# Shaping a nanobody against a Maritimibacter stress protein

The target is a general stress protein from Maritimibacter with an FMN-binding split barrel domain.

Target sequence: MSELKKAKTDPTDVFWGTAEDTRFGMLGLKGKDQHLQPMTHFVDRDTNSLWFMTSRDTDLAKAAGEGWQTKMSGDGTEAWFILVSKGQDVQICCKGRLHYSDEMEKHKELWNPVAGAWFDGPEDPKLAVYRLELEEAAIWASTDSSFVFAWEIAKAHAKDEDPDVGTHTVINF

Starting nanobody sequence: EVQLVESGGGVVQPGGSLRLSCVASRIDYTLWKMAWYRQTPGNQRDWLATIAITGRTSYADSVKGRFTVSRDNAKNTVYLQMNSLRPEDTALYYCRDQFWLYWGQGTLVTVSS

This is the structural model for those sequences.
């Protein structure tokens, strides 16, 4: 109930809350012949960004093609990122520009205990850090209560109207 | 088992100040990227501030300039300094680990007019 109500009045906060409450989503580059990949994201509200730590030799790097580090260090590359909330009552498709980062301060900021299982430290040469500079997000929200859902279905049938069980909103960053 | 433990809540007059603290229940658990949230009855928890392990901070507009998040990594503690408190700041205040997604139990702040 509160996520659906909040999506109608403050969809940007629903976006950030969902991103902060989830551990990963699906990331992909526009126009590349590759599946979207699961990626753990890190939220940066101040710069309207999501950050990713991954291996330099991933399918993402291969999909970007020759010279990808130079290309992505500049203006970036169009990318899509998809999130689903833990309760499955919020789905998000966002897009923006994906940049490769070589800023060691950011590598240290993002460093975490799970990264230590795969990398030797923030300075590990296998570690690649990416920033998705967000431009737009589509947000679908629905009721998280089966009782409210069933009640809205029954009410809609009684009134010959569409049920009030979800919303779709587009926001810009 | 890790619990995040908030303390420092209480009753304060409008315009007053409080400092909240957040610690882990186990000495071997390092506080990482941490955030403060608050919740009023009937509402979802609202994000207030985040602090990275490096010390970089960010704030919600509603508290910017009045609240300051800080950390002492040697003491494994995160703080929320709340100044110029208003009745609308009355809430249950939580700290949260933003990587493991653990919540504290909350500490009550009441600003009585």
């Amino acid at each position: 109930m509160s996520e659906l109500k909040k999506a109608k009045t403050d969809p940007t906060d629903v976006f950030w809350g969902t991103a902060e409450d989830t551990r990963f989503g699906m990331l992909g580059l526009k126009g590349k012949d590759q599946h979207l990949q699961p990626m753990t994201h890190f939220v940066d509200r101040d710069t309207n960004s999501l950050w990713f730590m991954t291996s330099r030799d991933t399918d993402l790097a291969k999909a970007a093609g020759e010279g990808w580090q130079t290309k992505m260090s500049g203006d970036g590359t169009e990318a899509w990122f998809i999130l689903v909330s833990k309760g499955q009552d919020v789905q998000i498709c966002c897009k923006g520009r994906l940049h490769y980062s070589d800023e060691m301060e950011k590598h240290k900021e993002l460093w975490n205990p799970v990264a230590g299982a795969w990398f030797d430290g923030p300075e590990d040469p296998k570690l690649a850090v990416y920033r998705l500079e967000l431009e737009e997000a589509a947000i679908w929200a629905s009721t998280d209560s089966s009782f409210v859902f069933a009640w809205e279905i029954a009410k809609a049938h009684a009134k010959d109207e569409d049920p009030d069980v979800g919303t779709h909103t587009v926001i810009n960053f | 088992e890790v619990q995040l433990v908030e303390s420092g809540g209480g009753v304060v007059q409008p315009g007053g100040s409080l400092r909240l603290s957040c610690v882990a229940s186990r000495i071997d658990y390092t506080l990482w990227k941490m955030a403060w949230y608050r919740q009023t009855p009937g509402n979802q928890r609202d994000w207030l501030a985040t602090i990275a392990i490096t010390g970089r901070t960010s704030y919600a507009d509603s508290v910017k300039g009045r609240f300051t998040v800080s950390r002492d990594n040697a003491k494994n503690t995160v703080y929320l300094q709340m100044n110029s408190l208003r009745p609308e700041d009355t809430a249950l205040y939580y700290c949260r680990d933003q990587f493991w997604l653990y919540w504290g139990q909350g500490t009550l702040v009441t600003v009585s007019s």

The site takes in the target's helical stretch around W16, E20 and D21, the strand at F42 to D44, a second patch from K108 to V114, and loop residues including R23, R45 and K86. Numbering runs sequentially along each chain, without an antibody scheme. All structures and binding outcomes here are computed predictions, not measurements. The starting nanobody is the first lead, and it has no reliable bound pose.

## CDR3 and CDR2

Is the candidate with Q to K at position 98, in CDR3, predicted to be the better binder? Q98 has no assignable contacts.

Result: No, it is predicted worse. It also lacks a dependable pose, so contacts cannot explain why.

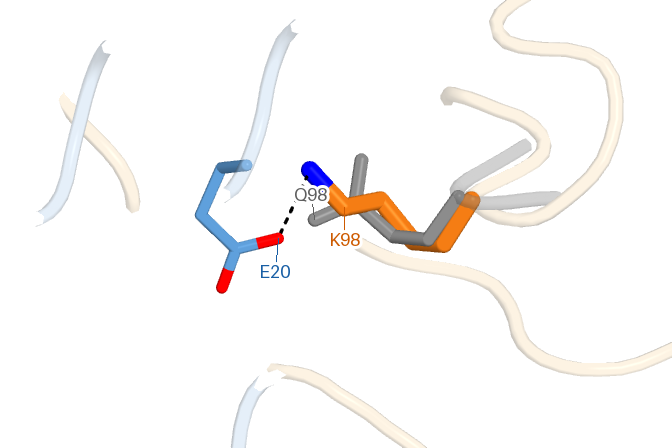
Q to K at position 98 near target E20, with the old side chain gray, the new one orange and target residues blue. These views use one predicted model apiece and draw its polar contacts as dashes; the text goes by what most predictions agree on, which may be fewer bonds.

How would R to S at position 56, in CDR2, change predicted engagement? R56 likewise has no defined partners.

Result: Modelled engagement weakens. The pose stays uncertain, leaving the cause open.

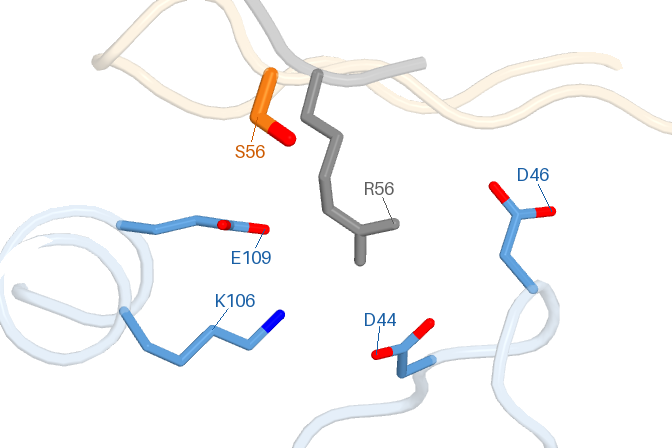
R to S at position 56, with target D44, D46, K106 and E109.

Is it a predicted downgrade to combine S to N at position 58 in CDR2 with F to V at position 99 and L to D at position 101 in CDR3? None of the old residues has known contacts.

Result: No, it is a predicted upgrade and becomes the current lead. A credible pose appears. N58 hydrogen-bonds to the target's E20 and the backbone of V43 and R45, while resting against R45. V99 lies against target N112 and P113, its backbone bonding to R23, and D101 forms a salt bridge with target K86. This comparison cannot divide the credit.

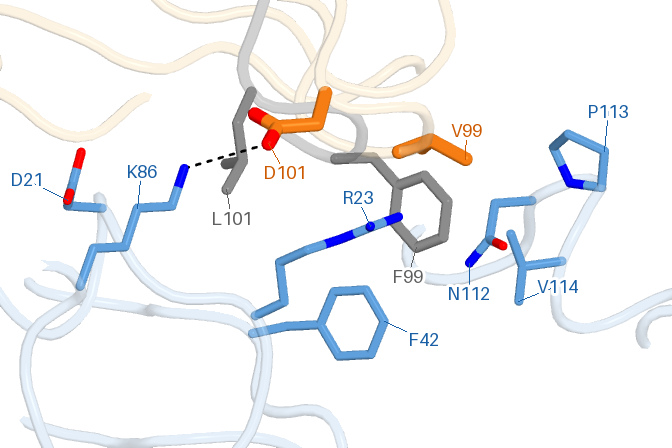
F to V at position 99 and L to D at position 101, with target R23, K86, N112 and P113.

## The CDR1 tryptophan and the contacts near E20

Is predicted binding improved by W to N at position 32? This CDR1 tryptophan covers the target's W111, N112 and P113.

Result: It appears not; modelled binding worsens sharply and the pose is lost. A small amide probably cannot replace the broad aromatic surface.

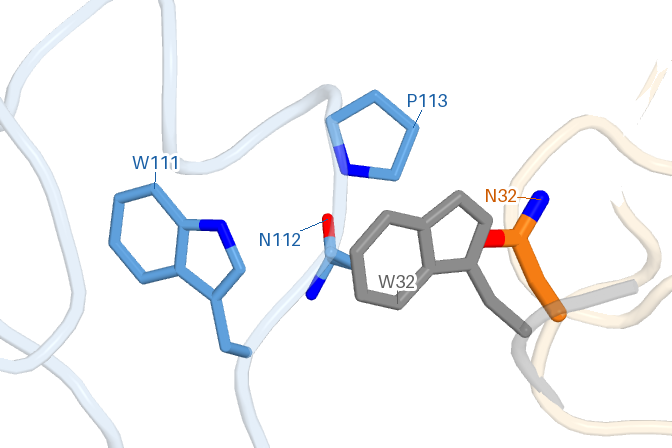
W to N at position 32, laid onto the earlier pose, with target W111, N112 and P113.

Do T to S at position 54, N to M at position 58 and V to L at position 99 give better predicted affinity than the current lead? T54, in CDR2, leans on target E109, N58 bonds to target E20, V43 and R45, and V99 meets target R23, N112 and P113.

Result: No, predicted affinity is far poorer, with no settled pose. Methionine cannot reproduce asparagine's hydrogen bonds, but any of the mutations could contribute.

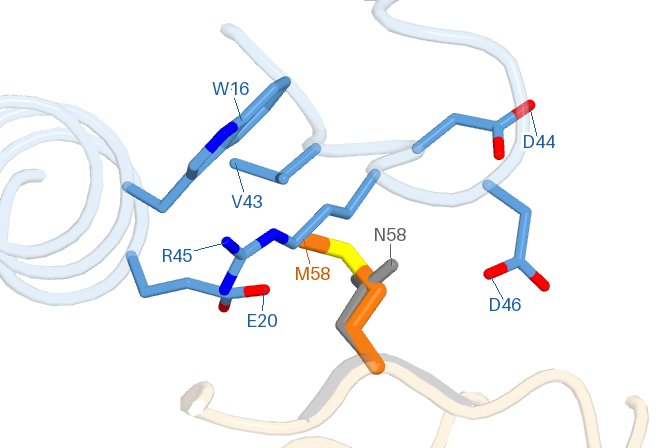
N to M at position 58, laid onto the earlier pose, with target E20, V43 and R45.

Is the candidate with only N to S at position 58 predicted to bind better? N58 links the target's E20 to its V43 and R45 backbone.

Result: No, it is predicted far worse, without a reliable pose. This reversion shows that the current lead depends on N58. Serine is probably too short to span those partners.

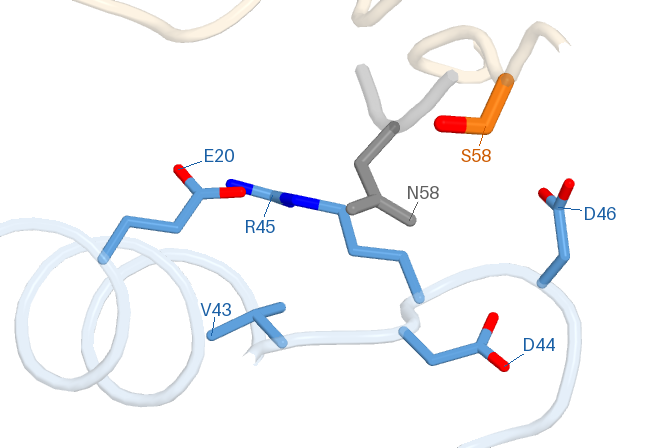
N to S at position 58, with target E20, V43 and R45.

## CDR3 and the CDR2 contacts near D44

How would D to R at position 101 change predicted engagement? D101 pairs with target K86.

Result: Modelled engagement weakens. R101 bonds to the target's D21 and T22 backbone but lies against the like-charged R23. Contacts shift elsewhere too: binder A52 reaches E109, and N58 trades its E20 bond for one to the target's D46 backbone. Exchanging a salt bridge for repulsion plausibly outweighs the gains.

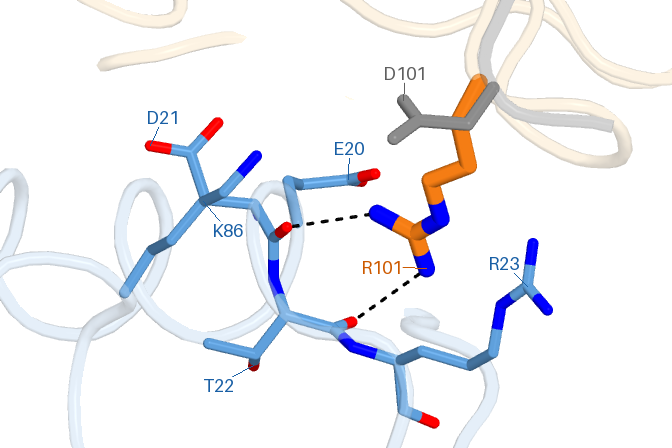
D to R at position 101, with target D21, T22, R23 and K86.

Should T to S at position 57, in CDR2, count as a predicted downgrade? T57 only grazes target D46.

Result: No, it is essentially a lateral move in the prediction, and the current lead stays. S57 grazes the same residue, suggesting that the missing methyl group does little.

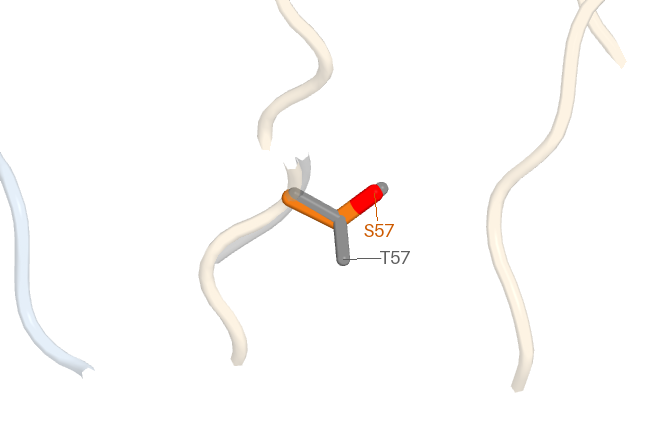
T to S at position 57, with no target residue close enough to draw.

Is predicted binding improved by V to Y at position 99? V99 sits against target N112 and P113, with a backbone bond to R23.

Result: It appears not; modelled binding falls steeply and no trustworthy pose remains. The ring may be too bulky for this spot.

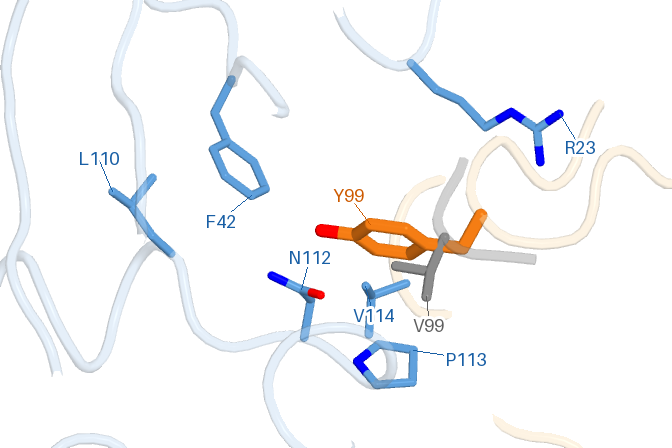
V to Y at position 99, with target R23, N112 and P113.

Does R to H at position 56 give better predicted affinity than the current lead? R56 now lies against target D44 and E109 and forms salt bridges with both, but is also near the positive K106.

Result: Yes, predicted affinity is better, and this becomes the current lead. H56 stays against both acids and hydrogen-bonds to E109. A mostly neutral ring may avoid repulsion from K106 while keeping bulk that serine, tried in the unposed start, lacks.

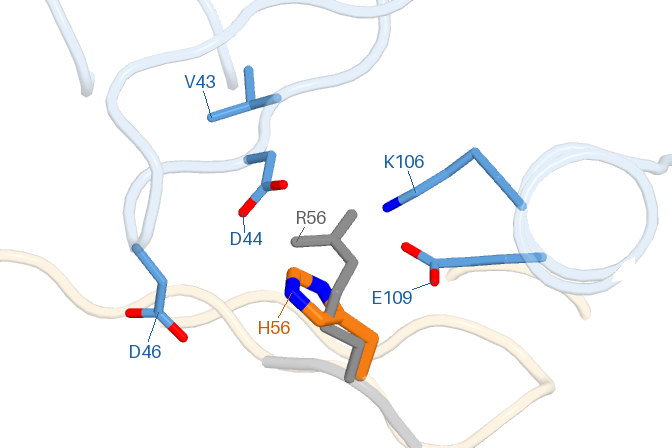
R to H at position 56, with target D44, K106 and E109.

Is a candidate with A to L at position 52, T to V at position 54 and R to Y at position 96 predicted to be the better binder? In CDR2, A52 skims target E109 and T54 rests on it. In CDR3, R96 engages target D21 through a salt bridge and a bond to its backbone, close to the like-charged K86.

Result: No, it is predicted far worse and has no dependable pose. Less polar side chains may suit these acidic partners poorly, though no single mutation can be blamed.

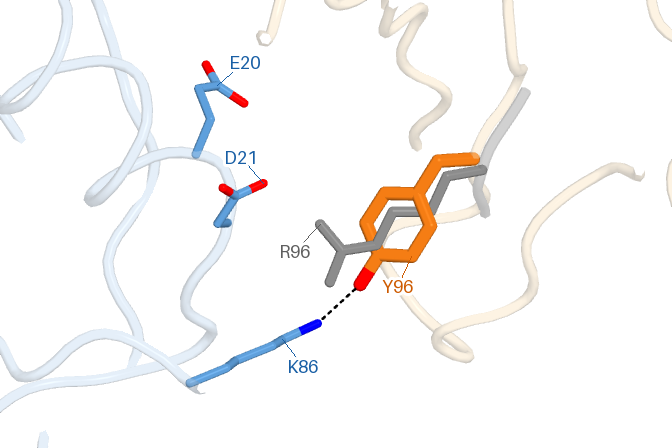
R to Y at position 96, with target E20, D21 and K86.

## CDR1 and the surrounding loops

How would K to R at position 33, in CDR1, change predicted engagement? K33 makes only slight contact with target F42 and V43.

Result: Modelled engagement strengthens greatly, making this the current lead. R33 lies against F42 and bonds to the V43 backbone. Binder A52 also settles against target E109, and T54 gains a hydrogen bond to it. Since the charge is unchanged, arginine's reach and flat, hydrogen-bonding tip probably explain the gain.

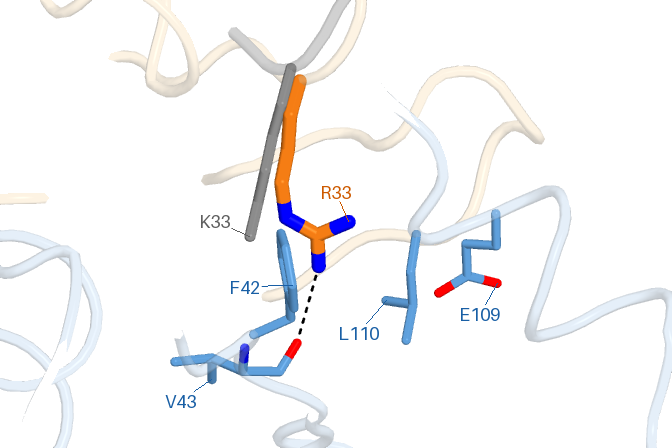
K to R at position 33, with target F42, V43 and E109.

Is it a predicted downgrade to combine R to K at position 33, N to Y at position 58 and R to F at position 96? R33 meets target F42 and V43, N58 bonds to target E20, V43 and R45, and R96 now bonds to the target's E20 and D21 backbone.

Result: Yes, a large predicted downgrade, with the pose lost. Changing several hydrogen-bonding residues together probably undoes the fit, but their shares cannot be separated.

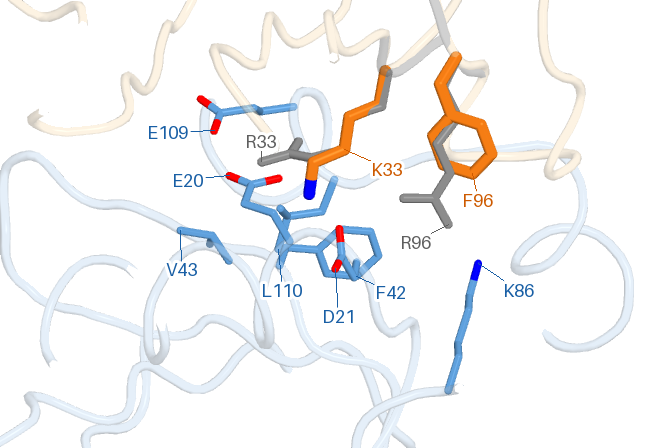
R to K at position 33 and R to F at position 96, laid onto the earlier pose, with target E20, D21, F42 and V43.

Is predicted binding improved by R to N at position 33, R to I at position 96 and D to Q at position 101? The old residues contact the target's F42 and V43, E20 and D21, and K86, respectively.

Result: It appears not; modelled binding is much worse and the pose is unresolved. Losing arginine's reach or the salt bridge could each play a part.

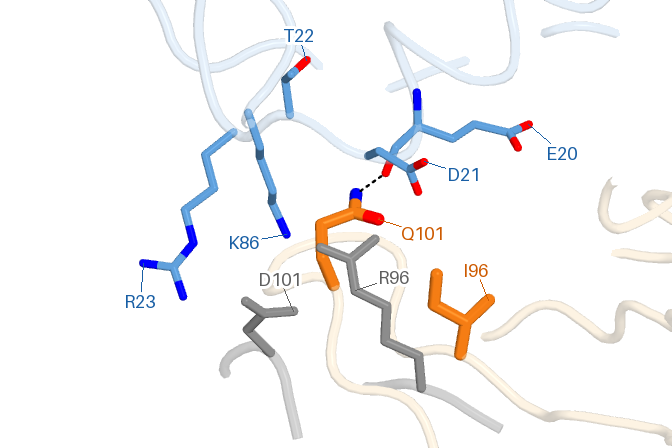
D to Q at position 101 and R to I at position 96, with target E20, D21 and K86.

With H56 and R33 in place, does W to N at position 32 give better predicted affinity? W32 still covers target W111, N112 and P113.

Result: No, predicted affinity is again far poorer, with no reliable pose. The gains elsewhere apparently cannot make up for the ring.

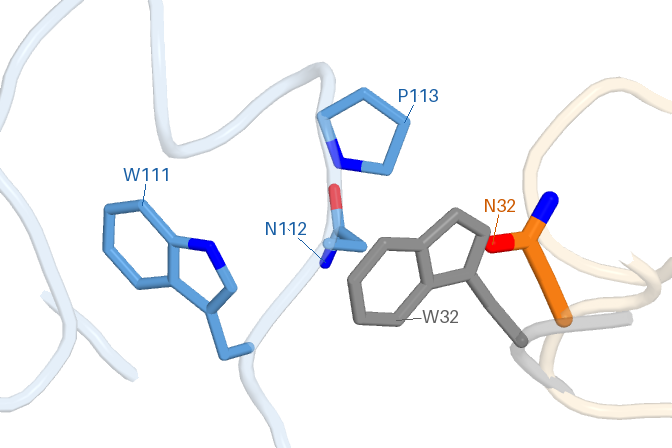
W to N at position 32, laid onto the earlier pose, with target W111, N112 and P113.

Is the candidate with T to V at position 50, in CDR2, predicted to be the better binder? T50 rests against target E20 and hydrogen-bonds to it.

Result: No, it is predicted far worse and loses its pose. Valine has nearly the same shape, so the hydroxyl is probably what matters.

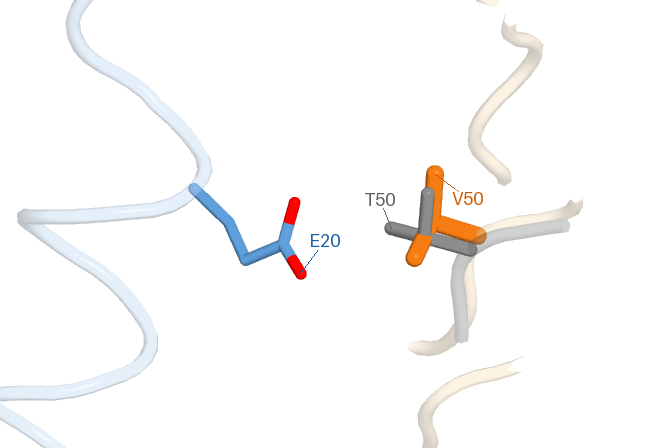
T to V at position 50, with target E20.

How would R to Q at position 33 change predicted engagement? R33 contacts the target's F42 and bonds to its V43 backbone.

Result: Modelled engagement weakens markedly. Q33 only brushes F42 and makes no V43 bond. Like lysine, it seems unable to do both of arginine's jobs.

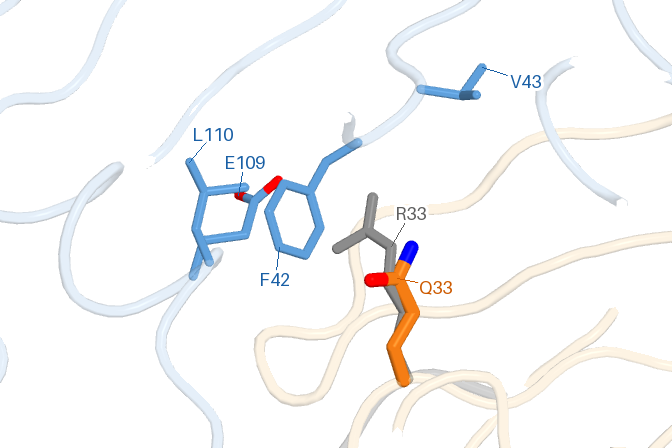
R to Q at position 33, with target F42 and V43.

Should D to H at position 101 count as a predicted downgrade? D101 holds the salt bridge to target K86.

Result: Yes, a large predicted downgrade. H101 finds no lasting partner, and the framework residues N43, Q44 and W47 lose contacts with target M1, D89 and G17, respectively. The negative charge may help keep the whole nanobody in position.

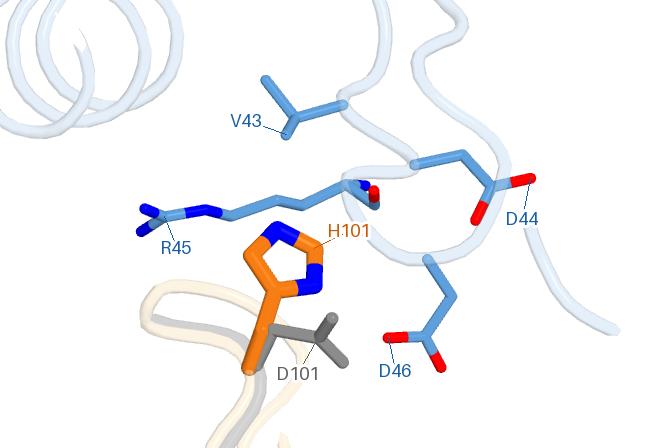
D to H at position 101, with the old binder laid onto the new pose and target V43, D44, R45 and D46 drawn.

## What this target wants from a binder

The best design carries K to R at position 33, R to H at position 56, S to N at position 58, F to V at position 99 and L to D at position 101. It is predicted to bind far better than the start, with a confidently modelled interface.

Final sequence: EVQLVESGGGVVQPGGSLRLSCVASRIDYTLWRMAWYRQTPGNQRDWLATIAITGHTNYADSVKGRFTVSRDNAKNTVYLQMNSLRPEDTALYYCRDQVWDYWGQGTLVTVSS

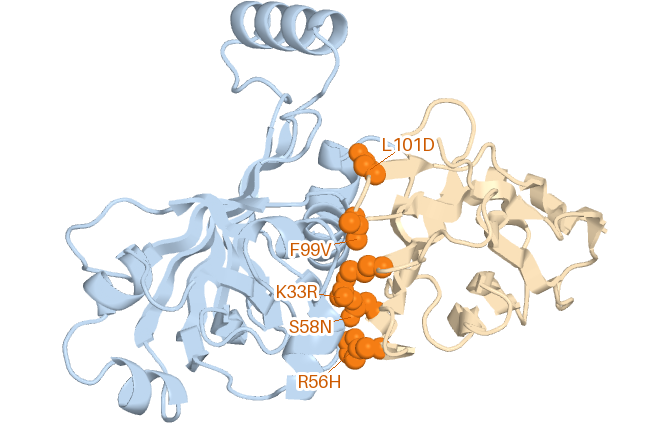
The final complex, with the target pale blue, the binder pale orange and side chains that differ from the start as orange spheres.

The predictions favor hydrogen-bonding side chains around the target's E20: a hydroxyl at binder position 50 and an asparagine at 58 that also reaches the target backbone. They favor arginine at 33 against target F42 and V43, histidine at 56 between target D44 and E109, and an acid at 101 facing target K86. Over the target's N112 and P113, they favor a broad aromatic at 32 and a compact valine at 99. Binder R96 bonds to the target's E20 and D21 backbone, but is never tested alone. Position 57 tolerates serine.

The predictions argue against shrinking W32 or N58, removing the hydroxyl of T50, putting lysine or glutamine at 33, placing a bulky ring at 99, or giving up the negative charge at 101.